The target is the sporulation protein YabP from Bacillota.

Target sequence: MNDDLANLGQNIILEDRSKLSISGVEQVDNFNENTISLGTVRGGITIKGEDLNISKLNLEDGNVIIDGTINSITYINKEATGGKGGGFLGKMFK

Starting nanobody, with sequential numbering along the chain: QVQLVESGGGLVQAGGSLRLSCAASGSISSKATMGWYRQAPGKQRELVAAITSSGRTLYADSVKGRFTLSRDNAKNTVYLQMNSLKPEDTAVYYCNVLSSSEYWGQGTQVTVSS

This is the structural model for those sequences.
């Protein structure tokens, strides 16, 4: 199940700042008109906006379509010590 | 083809309860996520609650703790138990198959008076 979602990667497609399609979604943590929080194969995603609504939800295929005015899309990253691309600099930011 | 029939709406005082039913007929995948949307006058239709084929539920923040969604896979029916109703819950409630979003019933009116 998770292998198929992870192997397909993740796409985020935002059309006209008003229709947001996200693949690789494993769960919906919470949602309201201003905030939608998702668990995905690439980490958590928080969407902020206005008049947000989930117009399509297929957790078997991992696809979500969100309508509304999109203000931001933010990934929730790992703690600094576990971050990718950190190397020497990653260790300095503890 | 899929047909969705909503029932159970009505007029209720604030603090009251209603139970909505959605009977689905036709070919629906056993893996389909089903749920309820609502639309108040002058507003867009919004997702209220959804239930996966395995029984996992999710709820809009505005209804968490007050609404409970369940499904009877043998009857191909989902139920929305609405408790502690508020005037803000007044809307036409629509059942839908969220994985396709192509089939809408006529909806059932819920009116919550103060």
């Amino acid at each position: 199940m998770n292998d198929d979602l992870a192997n397909l990667g993740q796409n985020i497609i935002l059309e006209d700042r008003s229709k947001l399609s996200i693949s690789g979604v494993e769960q919906v943590d919470n949602f309201n008109e201003n905030t939608i929080s998702l668990g995905t194969v690439r980490g958590g995603i928080t969407i902020k906006g206005e008049d947000l609504n989930i117009s399509k939800l297929n957790l078997e295929d991992g696809n979500v379509i969100i309508d509304g005015t999109i203000n931001s899309i933010t990934y929730i990253n790992k703690e600094a010590t576990g971050g990718k691309g950190g190397g020497f600099l990653g260790k300095m930011f503890k | 083809q899929v047909q969705l029939v909503e029932s159970g709406g009505g007029l209720v005082q604030a603090g009251g309860s209603l139970r909505l039913s959605c009977a689905a007929s036709g070919s629906i995948s056993s893996k389909a996520t089903m749920g309820w949307y609502r639309q108040a006058p002058g507003k867009q239709r919004e997702l209220v609650a959804a239930i996966t084929s395995s029984g996992r539920t999710l709820y809009a923040d505005s209804v968490k703790g007050r609404f409970t969604l369940s499904r009877d896979n043998a009857k191909n029916t989902v139920y929305l138990q609405m408790n502690s109703l508020k005037p803000e819950d007044t809307a036409v409630y629509y059942c839908n198959v969220l994985s396709s979003s192509e089939y809408w019933g006529q909806g059932t009116q819920v009116t919550v008076s103060s």

All structures and binding effects here are predicted by computation, not measured in a laboratory.

## Variant 1: S53R

Binder S53, in CDR2, only grazes target E60. Is S53R predicted to outperform the starting design at binding?

Result: No, it underperforms. R53 forms a salt bridge with E60, but the binder's CDR3 loses L98's backbone hydrogen bond to target L57 and S99's packing on target N58. The long arginine may nudge the binder out of place. The start remains the working design.

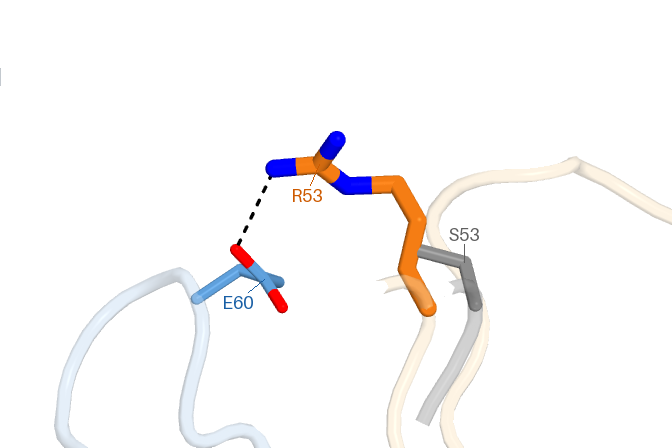
S53R beside target E60, with the old side chain gray, the new one orange and target residues blue. Each close-up shows one of several predicted models, with close polar atoms joined by dashes; the text counts only contacts that most of the models share.

## Variant 2: L58M/Y59W

In the binder's CDR2, L58 packs against target V28, F31 and L57, while Y59 brushes F31. Should L58M/Y59W be considered a predicted downgrade from the working design?

Result: Yes, a large downgrade. No reliable binding pose emerges. Longer or bulkier side chains may crowd this hydrophobic patch, though either mutation could be responsible.

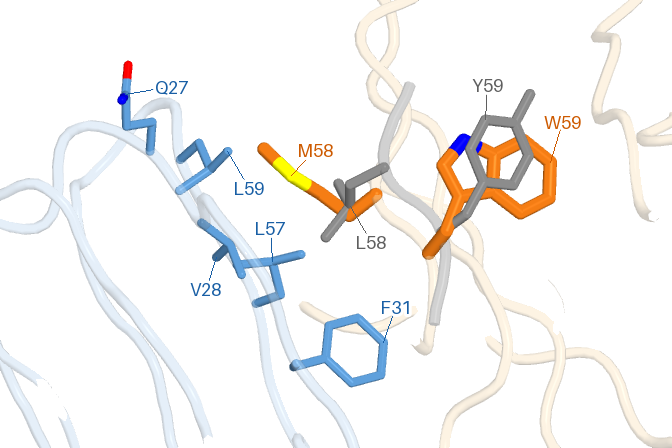
L58M/Y59W with target Q27, V28, F31, L57 and L59.

## Variant 3: A50I/L58I/L98Y

Binder A50 skims target L57, and binder L58 rests on the same hydrophobic patch. Binder L98 packs on target L57 and pairs with its backbone. What verdict do the predictions give A50I/L58I/L98Y?

Result: Unfavourable; binding drops sharply. The binder cannot be placed with confidence. Added bulk and branching around target L57 may be too much to accommodate.

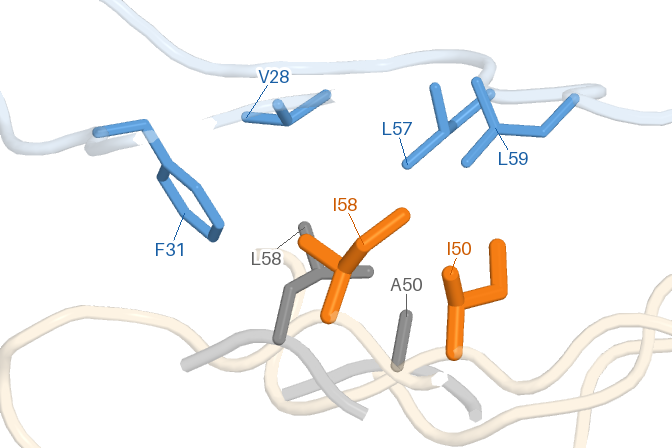
L58I and A50I with target V28, F31, L57 and L59.

## Variant 4: R56D/Y59R/L98S

Binder R56 lightly touches target E26 and Q27, Y59 brushes target F31, and L98 holds target L57. What is the predicted binding consequence of R56D/Y59R/L98S?

Result: Decline. D56 has no stable contact, R59 still brushes F31, and S98 packs on target N58 instead. The pose shifts, trading several framework contacts for others and taking binder L58 off target L57. An aspartate near acidic target E26 may also be unwelcome.

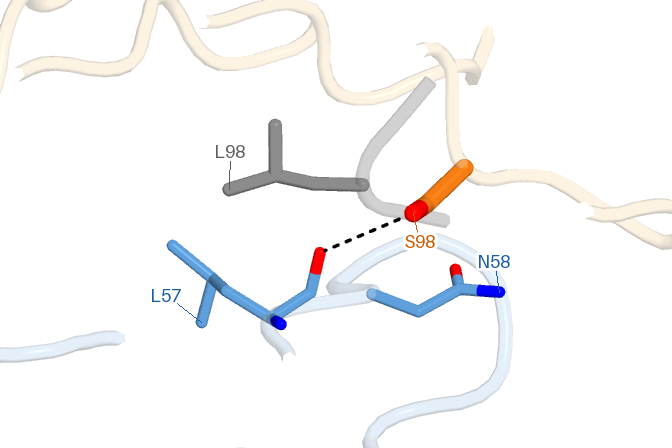
L98S near target L57 and N58, with the old binder laid onto the new pose.

## Variant 5: Y59V/S101D

Binder Y59 grazes target F31, and S101, in CDR3, hydrogen-bonds to the backbone of target S55. What net effect on binding is computed for Y59V/S101D?

Result: A net loss. D101 trades that bond for packing and a salt bridge with target K56, binder S53 gains hydrogen bonds to target E60, and V59 still grazes F31. These contacts do not explain the loss; the missing tyrosine may matter.

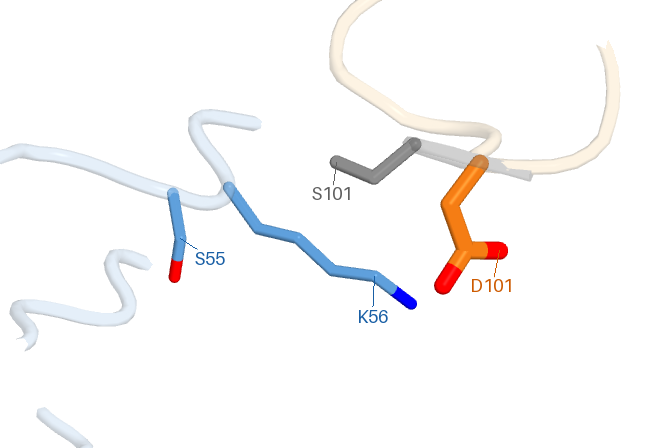
S101D beside target S55 and K56.

## Variant 6: S53T/S100K

Binder S53 and S100 make only glancing contact with target E60 and K56, respectively. Could S53T/S100K give the binder a tighter predicted hold?

Result: No, a looser hold. With the pose uncertain, there are no contacts to interpret. Branching at binder position 53 or a new positive charge near target K56 might contribute.

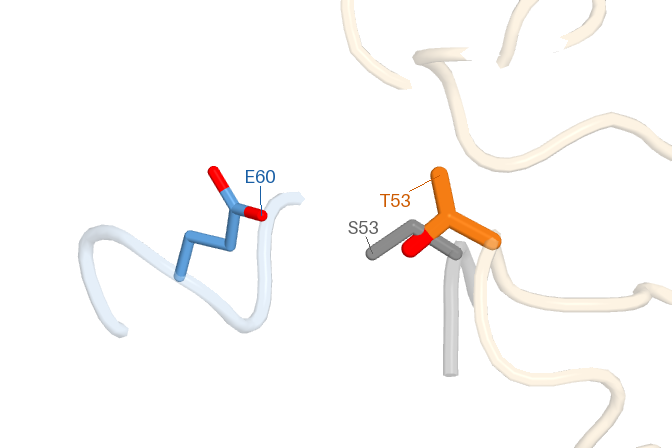
S53T beside target E60.

## Variant 7: R56V/Y59N/S99I

Binder R56 skims target E26 and Q27, Y59 skims target F31, and S99 packs on target N58. Is R56V/Y59N/S99I expected to outperform the working design?

Result: No, it underperforms. V56 makes no lasting contact, while N59 and I99 touch what their predecessors did. Binder L58 leaves target L57, and binder S101 loses its bond to target S55, suggesting poorer seating. The starting sequence is still the working design.

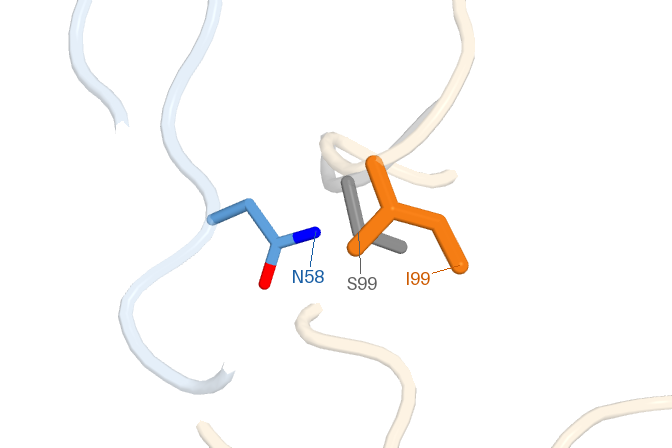
S99I beside target N58, with the old binder laid onto the new pose.

## Variant 8: A32S/T52S/S101L

Binder A32, in CDR1, has no stable target contact. T52 grazes target L59, and S101 bonds to target S55's backbone. Do the predictions make A32S/T52S/S101L a downgrade?

Result: No, a large upgrade, and it becomes the working design. S32 brushes target E60, S52 packs on target L59, and L101 lies against target S55 and K56. Binder T33 now packs on target L57 and hydrogen-bonds with target L59 and E60.

Removing threonine's methyl group may let the target loop settle closer, while leucine suits the hydrocarbon stem of K56. The mutations' separate contributions are unknown.

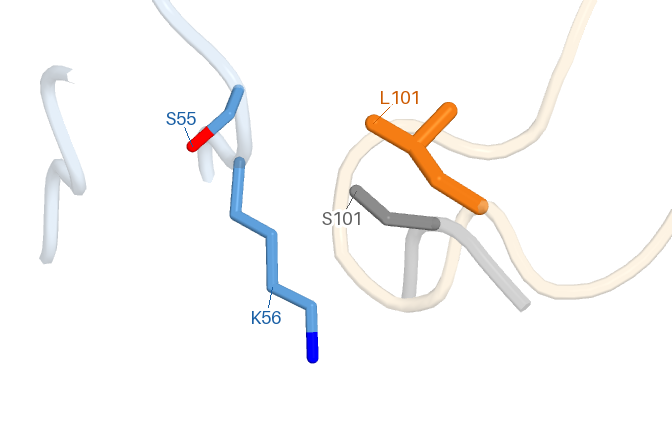
S101L beside target S55 and K56.

## Variant 9: S32Y/S53A

Binder S32 brushes target E60, while S53 now packs on E60 and hydrogen-bonds to it through both backbone and side chain. What is the predicted verdict on S32Y/S53A?

Result: Unfavourable; binding goes down. Y32 adds no real contact. A53 keeps the packing and backbone bond but has no hydroxyl to offer the glutamate, a plausible cause, though the tyrosine may share the blame.

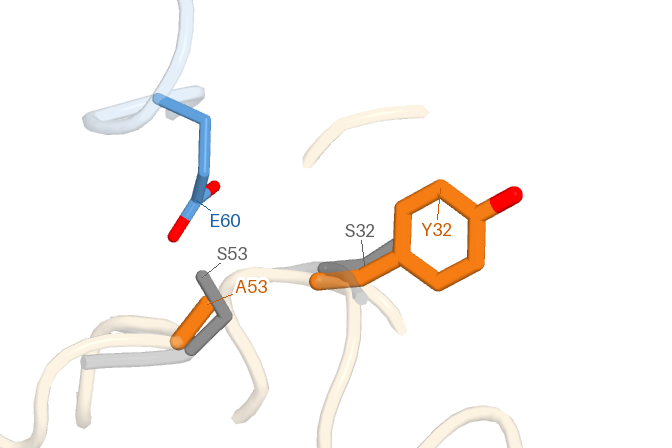
S53A and S32Y near target E60.

## Variant 10: Y59N

Binder Y59 has only marginal contact with target F31. What does Y59N do to predicted binding?

Result: Decline. N59 touches F31 just as lightly, so the contacts offer no explanation. Tyrosine may support the binder's own structure here, which would fit the losses in the earlier variants that replaced it.

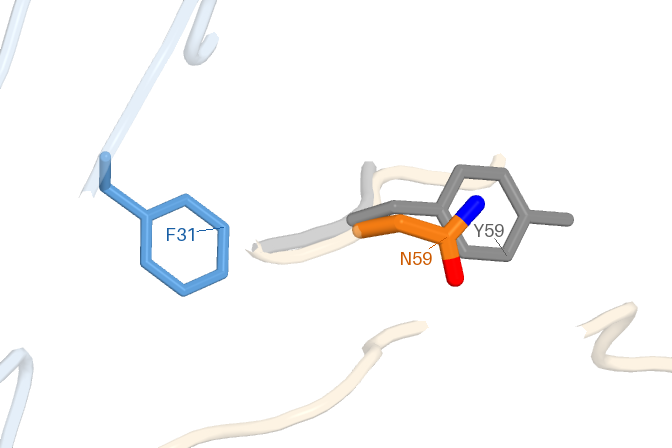
Y59N beside target F31.

## Variant 11: S32R/L58A

Binder S32 grazes target E60, and L58 packs against target V28, F31 and L57. What is the modelled net effect of S32R/L58A?

Result: A net gain in binding, and both mutations enter the working design. R32 still only grazes E60, and A58 packs on V28 alone. The shrinking contact does not itself explain a gain, but alanine may relieve crowding, consistent with the poor showing of variants carrying methionine or isoleucine here.

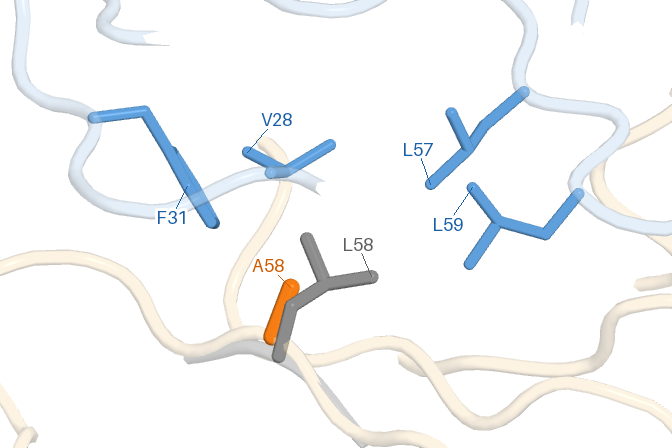
L58A with target V28, F31, L57 and L59.

## Variant 12: L98N/S100G

Binder L98 packs on target L57 and pairs with its backbone, while S100 skims target K56. Could L98N/S100G tighten the predicted hold?

Result: Yes, a tighter hold, and this becomes the working design. N98 packs on and hydrogen-bonds to target N58, which G100 brushes. Binder Y37 gains packing on target S55 but loses its bond to target I54. Binder T33 and S53 lose their packing on target L57 and E60, respectively.

An amide suits the polar N58, and glycine may help CDR3 bend into place, but neither is tested alone.

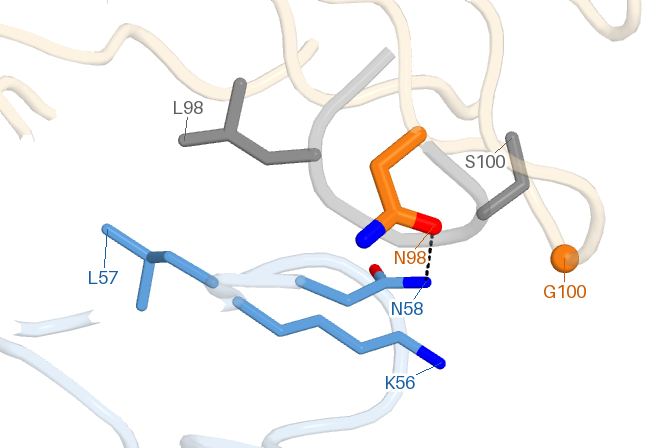
L98N/S100G near target K56, L57 and N58, with the old binder laid onto the new pose.

## Variant 13: S52K/N98S/G100K

Binder S52 packs on target L59, N98 bonds to target N58, and G100 brushes N58. Is S52K/N98S/G100K predicted to outperform the working design?

Result: No, they perform alike, and the working design stays. K52 packs on target L59 and E60, S98 keeps only the packing on N58, and K100 finds no stable partner.

Binder S99 gains a hydrogen bond to target N58, and binder E102 a salt bridge with target K56. Binder T33 and Y37 lose hydrogen bonds to target E60 and S55, respectively. These changes may roughly cancel.

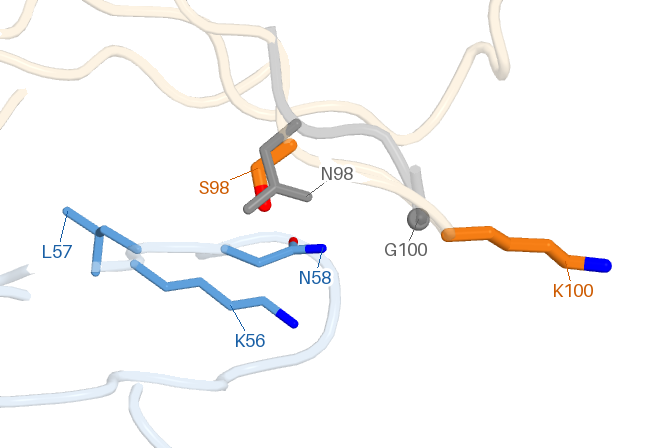
N98S and G100K near target K56, L57 and N58.

## Variant 14: T33N/S53R/G100T

Binder T33 hydrogen-bonds to target E60 and the backbone of target L59. S53 also bonds to E60, and G100 skims target N58. Should T33N/S53R/G100T count as a predicted downgrade?

Result: Yes, a large one. N33 merely grazes L59 and E60, R53 replaces serine's hydrogen bonds with a salt bridge, and T100 brushes target K56. As in variant 1, charge pairing seems a poor substitute for a close fit at E60.

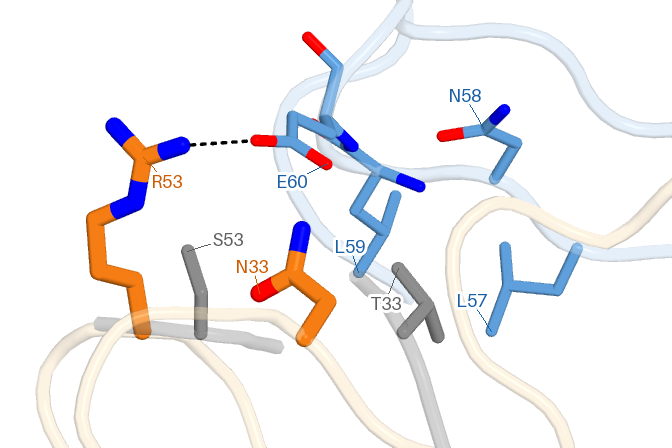
T33N and S53R with target L57, N58, L59 and E60.

## Variant 15: T33L/S53N/T57F

Binder T33 and S53 hydrogen-bond to the target's L59–E60 loop, and binder T57 grazes target V28. What verdict do the predictions give T33L/S53N/T57F?

Result: Unfavourable; binding falls steeply. No dependable pose is found. Losing the small hydroxyl side chains at the loop is a likely cause, although the bulky F57 cannot be ruled out.

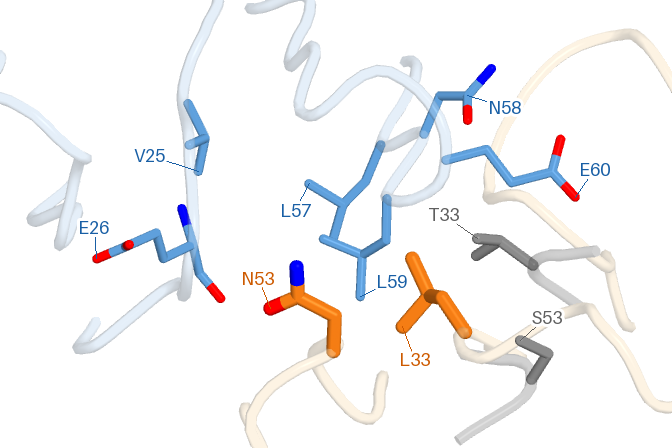
T33L and S53N with target V25, E26, L57, N58, L59 and E60.

## Variant 16: R32S

Binder R32 only skims target E60. What is the computed binding consequence of R32S?

Result: Improvement. Serine returns to the working design. It too only skims E60, while binder E102 gains a salt bridge with target K56 and binder Y37 loses its bond to target S55's backbone. Arginine apparently adds bulk without a useful charge pair, suggesting that L58A drove the gain in variant 11.

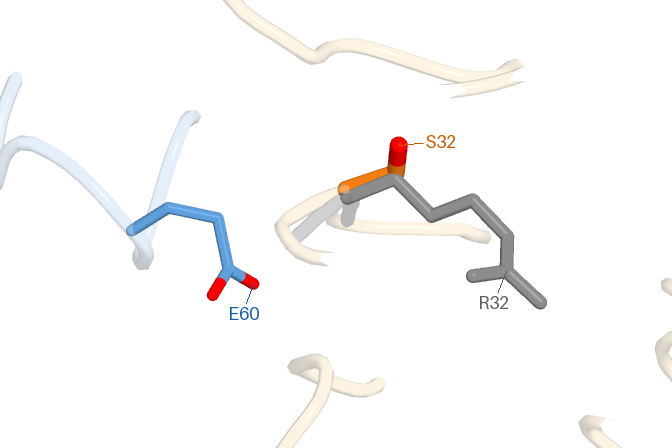
R32S near target E60.

## Variant 17: K31R

Binder K31, in CDR1, packs on target E60. What net effect on binding is predicted for K31R?

Result: No net effect. R31 packs on E60 too, so either long, positive side chain seems to serve. The working design keeps lysine.

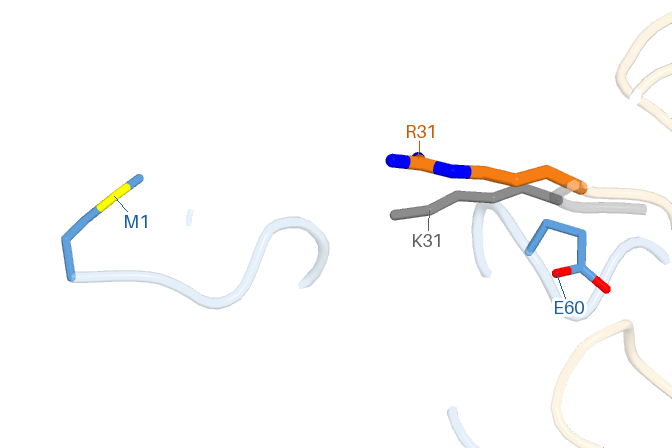
K31R with target M1 and E60.

## What this target wants

The best design is variant 16, which carries A32S/T52S/L58A/L98N/S100G/S101L and is predicted to bind far better than the start, with a confidently modelled interface.

Final sequence: QVQLVESGGGLVQAGGSLRLSCAASGSISSKSTMGWYRQAPGKQRELVAAISSSGRTAYADSVKGRFTLSRDNAKNTVYLQMNSLKPEDTAVYYCNVNSGLEYWGQGTQVTVSS

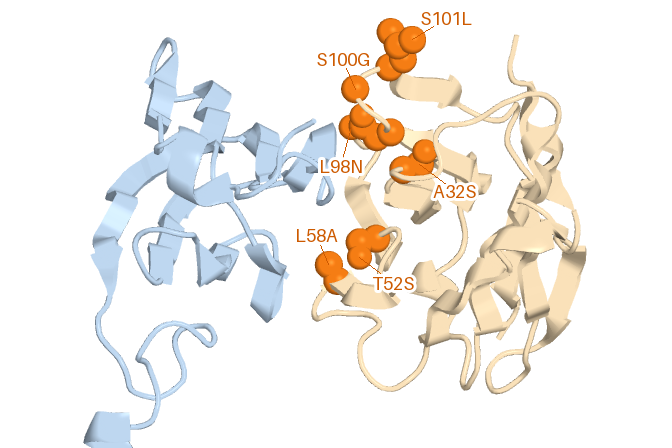
The final complex, with the target pale blue, the binder pale orange and side chains that differ from the start as orange spheres.

At the target's L59–E60 loop, the predictions favor small hydroxyl side chains. Binder T33 and S53 supply hydrogen bonds, S52 packs on L59, and serine beats arginine at position 32. Binder position 31 accepts lysine or arginine.

Along target S55 to N58, they favor the CDR3 combination of polar N98, flexible G100 and hydrophobic L101, although these arrived alongside other mutations and only N98 keeps a firm contact in the final model. There, N98 bonds to target L57's backbone and packs on N58, while binder E102 pairs with target K56.

Around target V28 and F31, they favor a small alanine at binder position 58 and tyrosine at 59. Binder R56 ends up bonded to target E26's backbone. Binder Y37, R45, L47, A60, D61 and K64, never mutated, hold the target strands, with L47 and A60 packing on F31 and D61 hydrogen-bonding to F31 and N32.

The predictions argue against replacing binder T33, S53 or Y59, against crowding the hydrophobic patch, and against adding a salt bridge at the expense of close hydrogen bonds.